# Binding a Lactobacillus lipase with a minibinder

A phenylalanine on a loop, next to two acidic residues, is the most distinctive feature of this site on a Lactobacillus lipase. The binder set against it is a 63-residue minibinder. All structures and outcomes described here are computed, and none has been tested in the laboratory.

Target sequence: MEGPEEIKKFLSQNNEGKSLTREELLKQVEAARALFKATDEKREAGLPHEIPEVDQFNDLLYGLDPKYNLLDVYLPSERQAGSPIPVIINIHGGGWIYGTKETYQIYCLSLAKYGFAVVNASYRLAPSVQFPAELEDLNQVFQWICKPEHAERYQLDLKNIFVIGDSAGAQMAEQLLVAYTNSEYRKHFGYQVPKLNIKAAVLNCGAYLLAQTDYMAGPSEIYFTPEVRIKNHDQLNAEKYLTSKMPPLFLMTATEDFLRDSTFLLSGYLRAKGIYHELHSYGDSDAPRLHDFQLHLDDPIATKCTSEEIEFFRKYMSS

Starting binder: MTLREKAMKILKEIAEEKGIDLPEFIMVFLRNGRAYLYWPGATQEEVKIAYELGKEVLKRLKS

Predicted complex (target, then binder):
């Protein structure tokens, strides 16, 4: 290291991407999947997949893929028949390569206990698909929800829709919200605005600013291929299209979240555009928290975080 | 050796020195002058360990 400027340059050179062969990239994908699976298994060991406080309507088909285009609806068991219930749409994380509605079932049941209908969807995953296929699937979830027969059958209050997403799911939630609030961005996808009112959203530990950063270096390059990064640049550049029509946002990160700075950068973009949001970071030097800590139901800080997010949703509910 | 590979080597050296068992697969992310560990299935005690290891990795990278 030669001088102060070379030391600064060295320290600022973090995980800059190398050009990987597809074979090398697929090996990284398998390693990441194993990591996510082990994490899920450890977190969920001994926890119930059925609880008396919540009724489940499982494996409802919303699209063409018979394995991945399935969603569940979770309803509080103590509910008044025929009365609409405010809705949380869960968009699961897993780095665009991993996860299903089952990996988030226990978490989503805990959300339903707060008096919400929870829609918990699977979507197709890389490497079987590439960007924007996962957004296409998630758009179909929103279109499924706003159909009158589904809203009536499952008591979905279309005037009070809330979105929660974490990690890759937070990123896709951001993209969908931009597409639903800015017609210039939406035309890149060909989506229609769903006939429902999204009143607020929670974005947990998300990866944002994909067009301006290298936060997605590594296994997720199998979804955001070199071809995608060129061909779909405008679609990846969601933050260019943020407007004041965005719903109120609760941005969440943790002191040791490896995506923490992505959340701070998004907050700066939102602030510059006059878009209302709250920025929340959990943990401190005595009690640090990692990426996606909110999924750990045995953690009091996770419970505190979730209760604050629910209160944020209640704040923006319409009568 | 890439910066990430150097950070992983340092992480393993620190863990050996301190008698800390690292998971079979662990990741180190270097972002904006910080080192972050992603530790699968970390308990709350292991989260504190990961936090301290990240600080030590960064300290040794600077030396």
């Amino acid at each position: 290291m030669e001088g102060p400027e070379e030391i600064k340059k060295f320290l600022s050179q973090n995980n800059e991407g190398k050009s990987l062969t597809r074979e090398e990239l697929l090996k990284q994908v398998e390693a990441a999947r194993a990591l996510f699976k082990a994490t899920d298994e450890k977190r969920e060991a001994g926890l119930p997949h059925e609880i008396p406080e919540v009724d489940q309507f499982n494996d409802l088909l919303y699209g063409l893929d018979p394995k991945y285009n399935l969603l569940d609806v979770y309803l509080p068991s103590e509910r008044q028949a025929g009365s609409p219930i405010p809705v949380i749409i869960n968009i699961h994380g897993g780095g665009w390569i991993y996860g299903t509605k089952e990996t988030y079932q226990i978490y989503c049941l805990s959300l339903a206990k707060y008096g919400f209908a929870v829609v918990n969807a699977s979507y197709r995953l890389a490497p079987s698909v590439q960007f924007p296929a996962e957004l296409e699937d998630l758009n179909q979830v929103f279109q499924w929800i706003c159909k009158p027969e589904h809203a009536e059958r499952y008591q979905l209050d279309l005037k009070n829709i809330f979105v929660i997403g974490d990690s890759a799911g937070a990123q896709m939630a951001e993209q969908l919200l931009v597409a639903y609030t800015n017609s210039e961005y939406r035309k890149h996808f060909g989506y229609q605005v769903p006939k429902l009112n999204i009143k607020a959203a929670v974005l947990n530990c998300g990866a944002y600013l994909l067009a301006q950063t290298d936060y997605m270096a590594g296994p997720s390059e199998i979804y955001f291929t070199p071809e995608v990064r060129i061909k779909n640049h405008d679609q990846l550049n969601a933050e260019k299209y943020l407007t004041s029509k965005m719903p109120p946002l609760f941005l969440m990160t943790a002191t040791e979240d490896f995506l923490r700075d992505s959340t701070f950068l998004l907050s700066g973009y939102l602030r510059a555009k006059g878009i209302y949001h709250e920025l929340h970071s959990y943990g401190d030097s005595d009690a640090p928290r990692l990426h996606d800590f909110q999924l750990h139901l045995d953690d009091p800080i996770a419970t505190k975080c979730t209760s604050e997010e629910i209160e944020f949703f209640r704040k923006y509910m319409s009568s | 050796m890439t910066l990430r590979e150097k950070a992983m080597k340092i992480l393993k050296e620190i863990a050996e020195e301190k008698g800390i068992d690292l998971p079979e697969f662990i990741m180190v992310f270097l972002r904006n002058g910080r080192a972050y560990l992603y530790w699968p299935g970390a308990t709350q005690e292991e989260v504190k360990i990961a936090y301290e290891l990240g600080k030590e990795v960064l300290k040794r990278l600077k030396s």

That phenylalanine is target F258, and binder F29, Y36 and Y38 gather around it in the starting model. Each round edits the binder and compares the result with the reference, the best design up to that point.

## The loops around target F258 and P288

Round 1. What happens with Y36L, Y38E and Y51M?

Prediction: The variant is about level by the score, so the start remains the reference. Binder position 36 loses its hydrogen bond to target R260, and each new side chain touches less of the lipase. Packing on target L35, E256 and F258 survives, while binder P40 reaches target A38 and binder K62 reaches target E2, which may offset the losses.

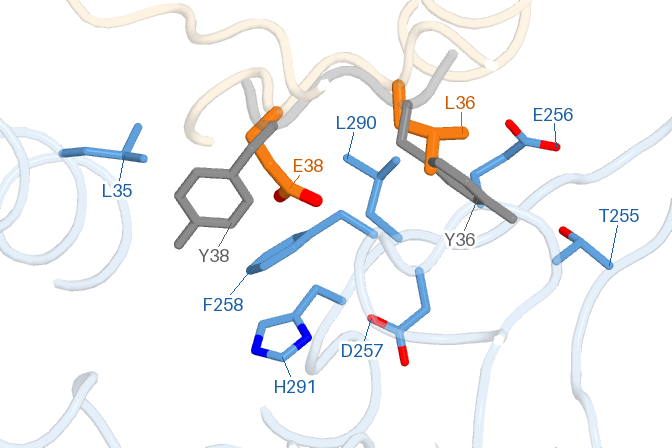
Y36L and Y38E near target L35, E256 and F258, with old side chains gray, new ones orange and target residues blue. Dashes in these pictures mark polar contacts in a single prediction; the discussion ignores those that don't recur across predictions.

Round 2. How do V47A and Y51Q fare?

Prediction: The modelled interaction gets much stronger, and this becomes the reference. Binder A47 still meets target P288 and L290, and binder Q51 keeps target E256 and P288. Binder K48 gains a hydrogen bond to the target S285 backbone, and binder Q44 meets target D299. Smaller side chains may let the binder's second helix settle better.

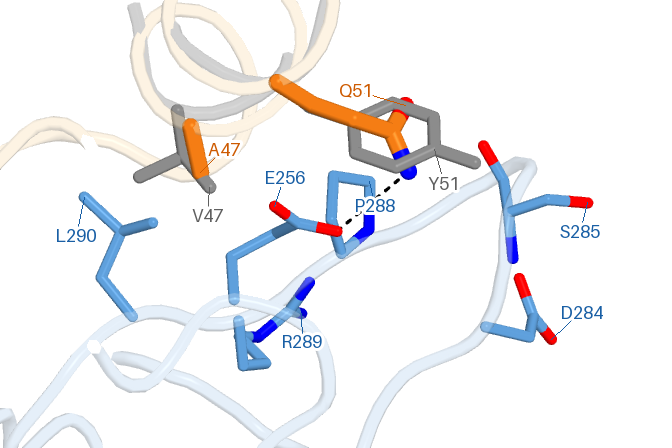
Y51Q and V47A beside target E256, S285, P288 and L290.

Round 3. What follows from R31S, Y36Q and A47F?

Prediction: The set is heavily disfavored by the calculation and is dropped. In the reference, binder R31 and Y36 both engage target F258, and binder A47 lies against target P288 and L290. The variant cannot be placed reliably, so its contacts are unknown. Losing the ring at 36 or crowding position 47 could be responsible.

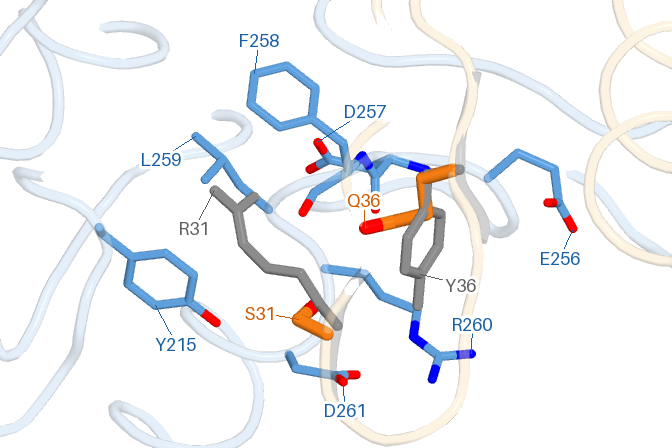
R31S and Y36Q, laid onto the earlier pose, near target Y215, F258 and R260.

Round 4. What does R31S do alongside G41A?

Prediction: This pair comes out ahead in the prediction and is carried forward. Binder S31 only grazes target Y215 and gives up arginine's hydrogen bond to the target F258 backbone. Binder A41, however, rests on target T39, K42 and R43, with a backbone hydrogen bond to that lysine, where glycine made only faint contact. The added methyl group plausibly outweighs the loss.

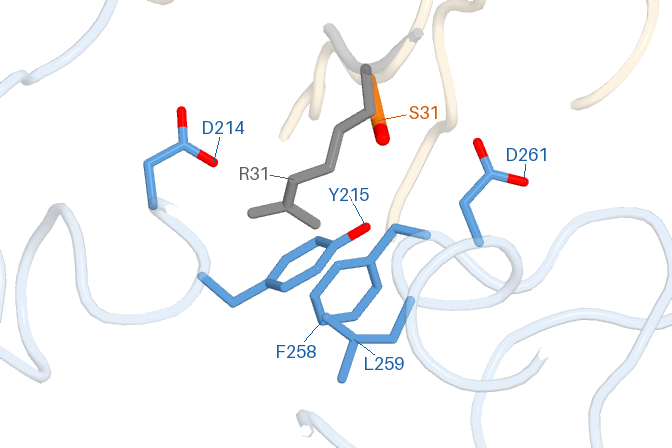
R31S beside target Y215, F258 and D261.

Round 5. Where do S31R, Q51Y and L58I leave the design?

Prediction: The modelled interface improves, giving a new reference. Binder R31 recovers target Y215 and the bond to the target F258 backbone. Binder Y51 packs against target S285 where glutamine made a hydrogen bond, and binder I58 just brushes target L11. Binder Y38 gains a hydrogen bond to target T39 and binder A50 meets target L290, though binder N32 and A47 lose some packing. No single edit can take the credit.

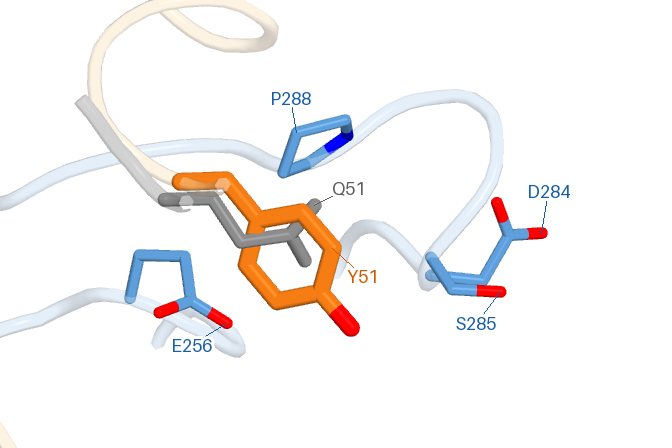
Q51Y beside target E256, S285 and P288.

## The binder loop facing target K42 and L290

Round 6. What is the effect of N32I, L37M and A42W?

Prediction: The variant is far inferior by the score, and the reference stands. Binder N32 had a hydrogen bond to target D261, while binder A42 and, marginally, L37 touched target L290. No dependable arrangement emerges afterward. Isoleucine's side chain cannot hydrogen bond and tryptophan may be too bulky, but these explanations are conjecture.

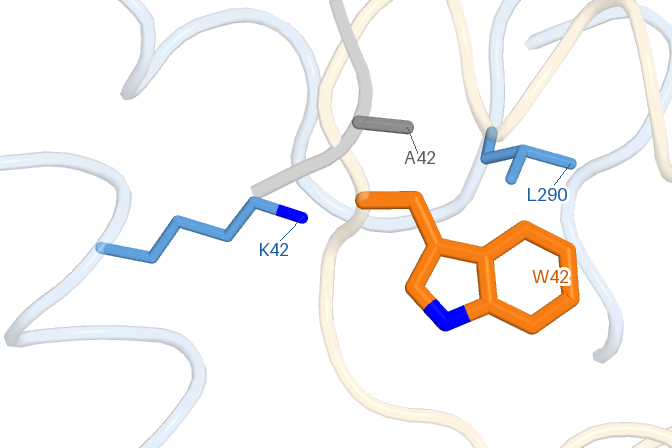
A42W near target K42 and L290.

Round 7. How does the design respond to P40H and A42N?

Prediction: The modelled interface deteriorates sharply, so neither edit is kept. The binder shifts: its H40 leaves target L35, and its N42 trades target L290 for K42 and H296. Backbone hydrogen bonds from binder positions 40 and 41 to target K42 vanish, as does the bond from binder Y38 to target T39. Rigid proline and small alanine probably help this loop fit.

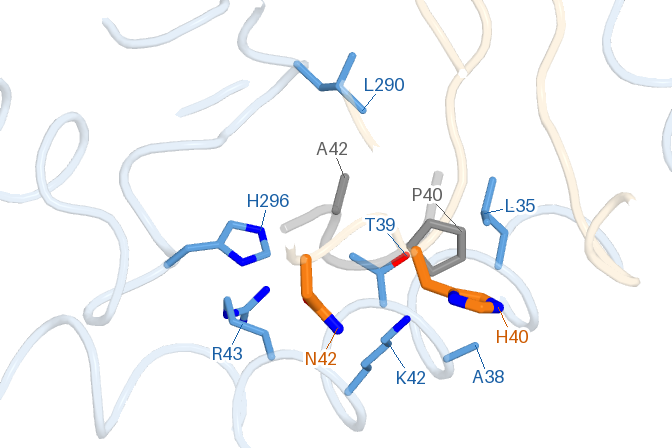
P40H and A42N among target L35, T39, K42, L290 and H296.

## The binder's first helix, its strands and the turn by target D261

Round 8. What comes of L3T with L37T?

Prediction: The modelled interaction gets weaker, and the reference is retained. Binder position 3 exchanges nonpolar packing on target F10 for a backbone hydrogen bond to target E16, apparently a poor trade. Binder position 37 skims target L290 as before, but binder Y38 loses its bond to target T39 and binder A50 loses its packing.

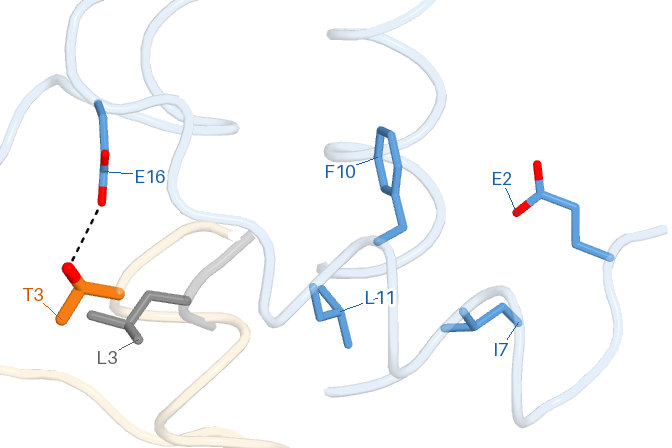
L3T near target F10, L11 and E16.

Round 9. How do R31N and N32M compare with the reference?

Prediction: They come out behind in the prediction and are set aside. Binder N31 takes over hydrogen bonding to target D261 from position 32, where methionine now lies against target D261 and L265. This seems not to replace arginine's long reach to target Y215 and the F258 backbone.

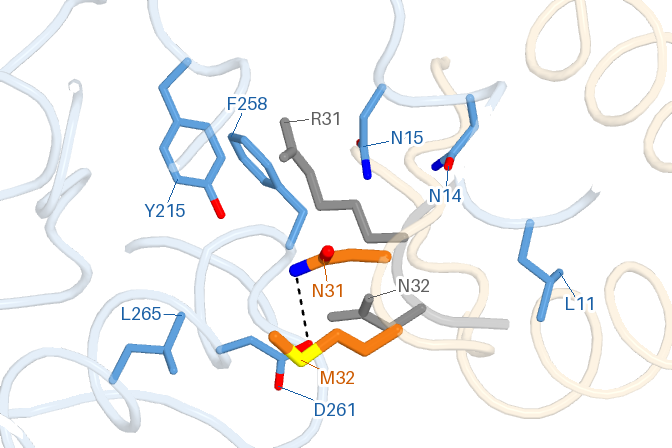
R31N and N32M with target Y215, F258, D261 and L265.

Round 10. What about L37Y and I58F?

Prediction: The calculation strongly disfavors the pair, leaving the reference unchanged. Binder Y37 only grazes target F258 and L290, binder F58 loses isoleucine's light touch on target L11, and binder Y38 no longer bonds to target T39. Since the edited positions have so little contact, the larger rings may instead disturb the binder's own packing.

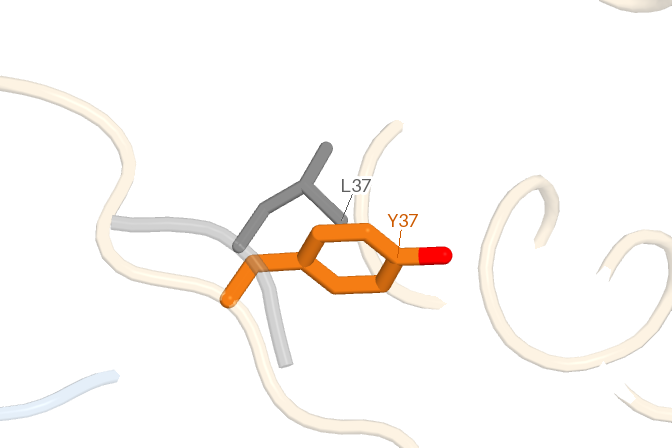
L37Y, with no target residue near enough to be drawn.

Round 11. And if L37Y is paired with Y38L?

Prediction: The modelled interaction gets much weaker, and both edits are discarded. Binder Y37 hardly reaches target L290, like the leucine before it. Binder L38 keeps target L35 and F258 and adds H291, but loses target F36 and has no hydroxyl to bond with target T39. L37Y, shared with the previous round, is also suspect.

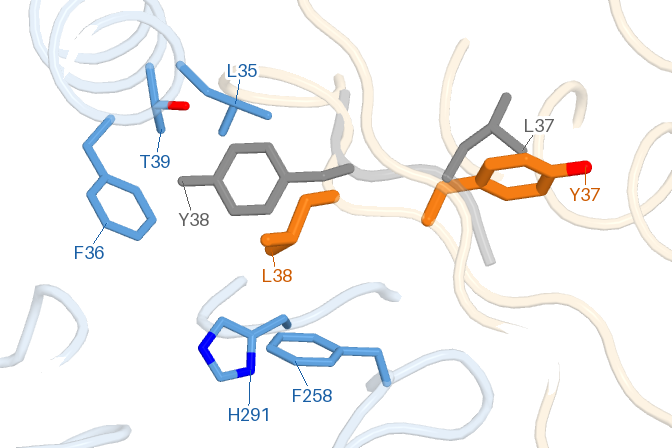
Y38L and L37Y near target L35, F36, T39 and F258.

Round 12. What do K6R and N32H change?

Prediction: The result is inferior by the score, so the reference holds. Binder position 6 has no steady partner on the lipase either way. Binder H32 keeps the hydrogen bond to target D261 and adds packing, yet binder R31 and Y38 lose their bonds to target F258 and T39, respectively. The larger ring may nudge the strands out of place.

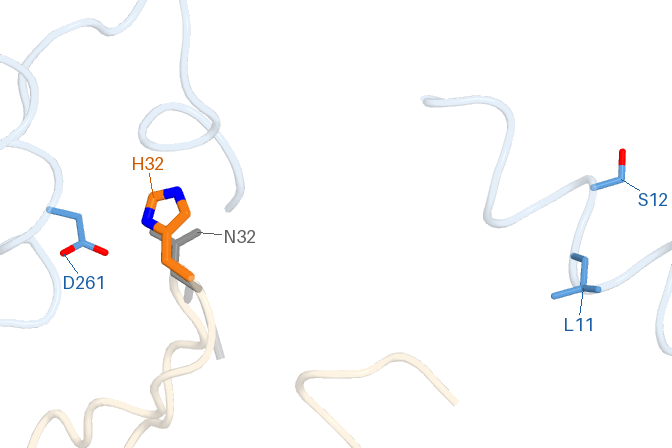
N32H beside target L11, S12 and D261.

## Target L35 and the edges of the site

Round 13. How do F25L and L37K turn out?

Prediction: They fall far behind in the prediction and are not adopted. Binder F25 had covered target A34 and L35, with binder L37 just reaching target L290. The variant's placement is too uncertain to read contacts from. A smaller side chain at 25, or a charge at a probably inward-facing position 37, could explain the drop.

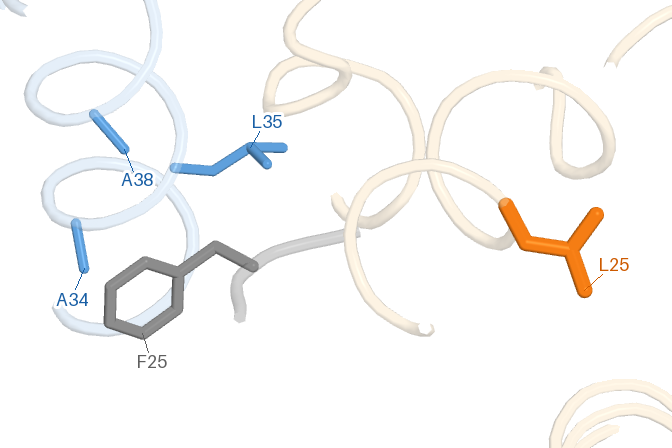
F25L, laid onto the earlier pose, near target A34, L35 and A38.

Round 14. What results from K6E, L30F and K48Q?

Prediction: The modelled interface deteriorates, and the reference stays. Binder Q48 keeps target P288 and adds a hydrogen bond to the target S285 backbone, while binder position 6 still lacks steady contact. Binder F30 loses leucine's packing on target F10, binder R31 and Y38 lose their hydrogen bonds, and binder A50 leaves target L290. These losses likely outweigh the gain.

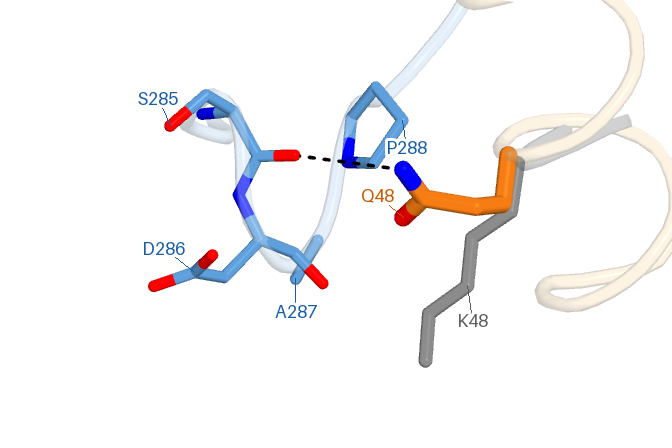
K48Q beside target S285, D286 and P288.

Round 15. What do F25R, L37T and S63A do together?

Prediction: The combination is disfavored by the calculation and is not kept. Binder R25 lies on target A34 and L35 as phenylalanine did, binder T37 still skims target L290, and binder position 63 remains without a steady partner. The contacts do not explain this result.

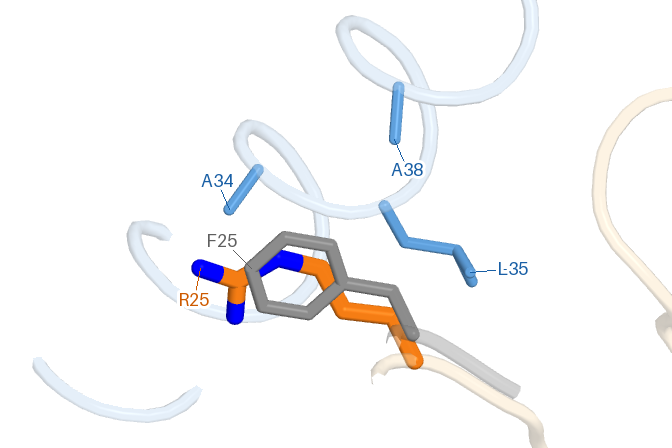
F25R beside target A34, L35 and A38.

Round 16. Where do L37G and K62Q lead?

Prediction: By the score, this variant is greatly inferior, and the reference remains. Binder Q62 loses lysine's faint contact with target I7, and binder position 37 stays marginal to target L290. Binder A47 gains target P288, but binder Y38 loses its bond to target T39. Glycine, flexible and lacking a side chain, may loosen the strand carrying that tyrosine.

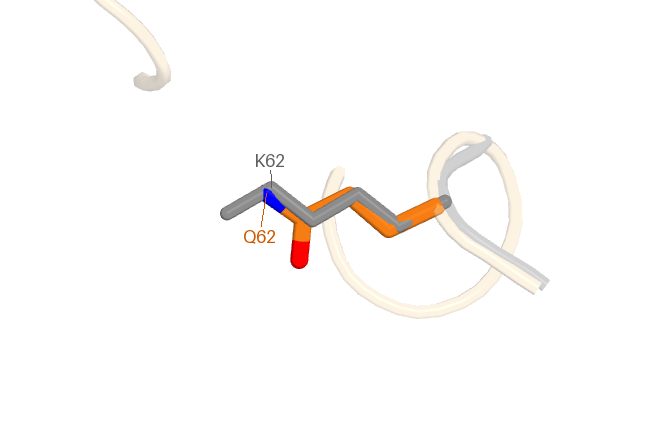
K62Q, with the old binder laid onto the new pose and no target residue near enough to be drawn.

## The interface as a whole

The best design is the reference from round 5, far superior to the start by the score and with a confidently predicted interface. Because binder positions 31 and 51 return to their original residues, its net edits are G41A, V47A and L58I.

Final binder: MTLREKAMKILKEIAEEKGIDLPEFIMVFLRNGRAYLYWPAATQEEAKIAYELGKEVIKRLKS

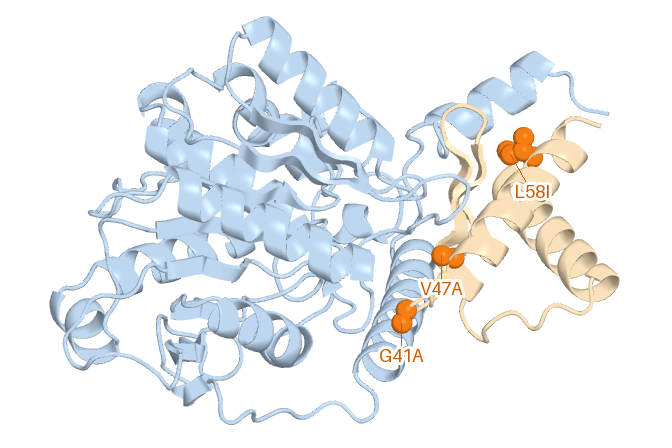
The final complex, with the target pale blue, the binder pale orange and side chains that differ from the start as orange spheres.

The predictions favor an aromatic and nonpolar center: binder F29, Y36 and Y38 around target F258, and binder F25 and M27 on target L35. Binder L3 and L30 extend this packing to target F10, and binder K48 and Y51 to target P288. The tyrosines are not all indispensable, given the level result of round 1, but the bond from binder Y38 to target T39 disappears in many disfavored variants.

Around that center, the favored design has polar partners: binder R31 for the target F258 backbone, binder N32 for target D261, and salt bridges from binder R34 to target E256 and from binder E46 to target K42. Binder positions 31 and 51 have some latitude, since serine and glutamine, respectively, also appear in improved designs. Near target K42 and L290, the predictions favor compact residues, with proline at binder position 40 and alanine at 41, 42 and 47.

They argue against enlarging binder A42 or A47 and against replacing binder F25 or N32, although none of these edits is tested alone. The most consistent warning concerns binder L37. It scarcely meets the lipase, yet every variant that replaces it comes out behind in the prediction, which suggests keeping this leucine to support the strand that presents binder Y36 and Y38.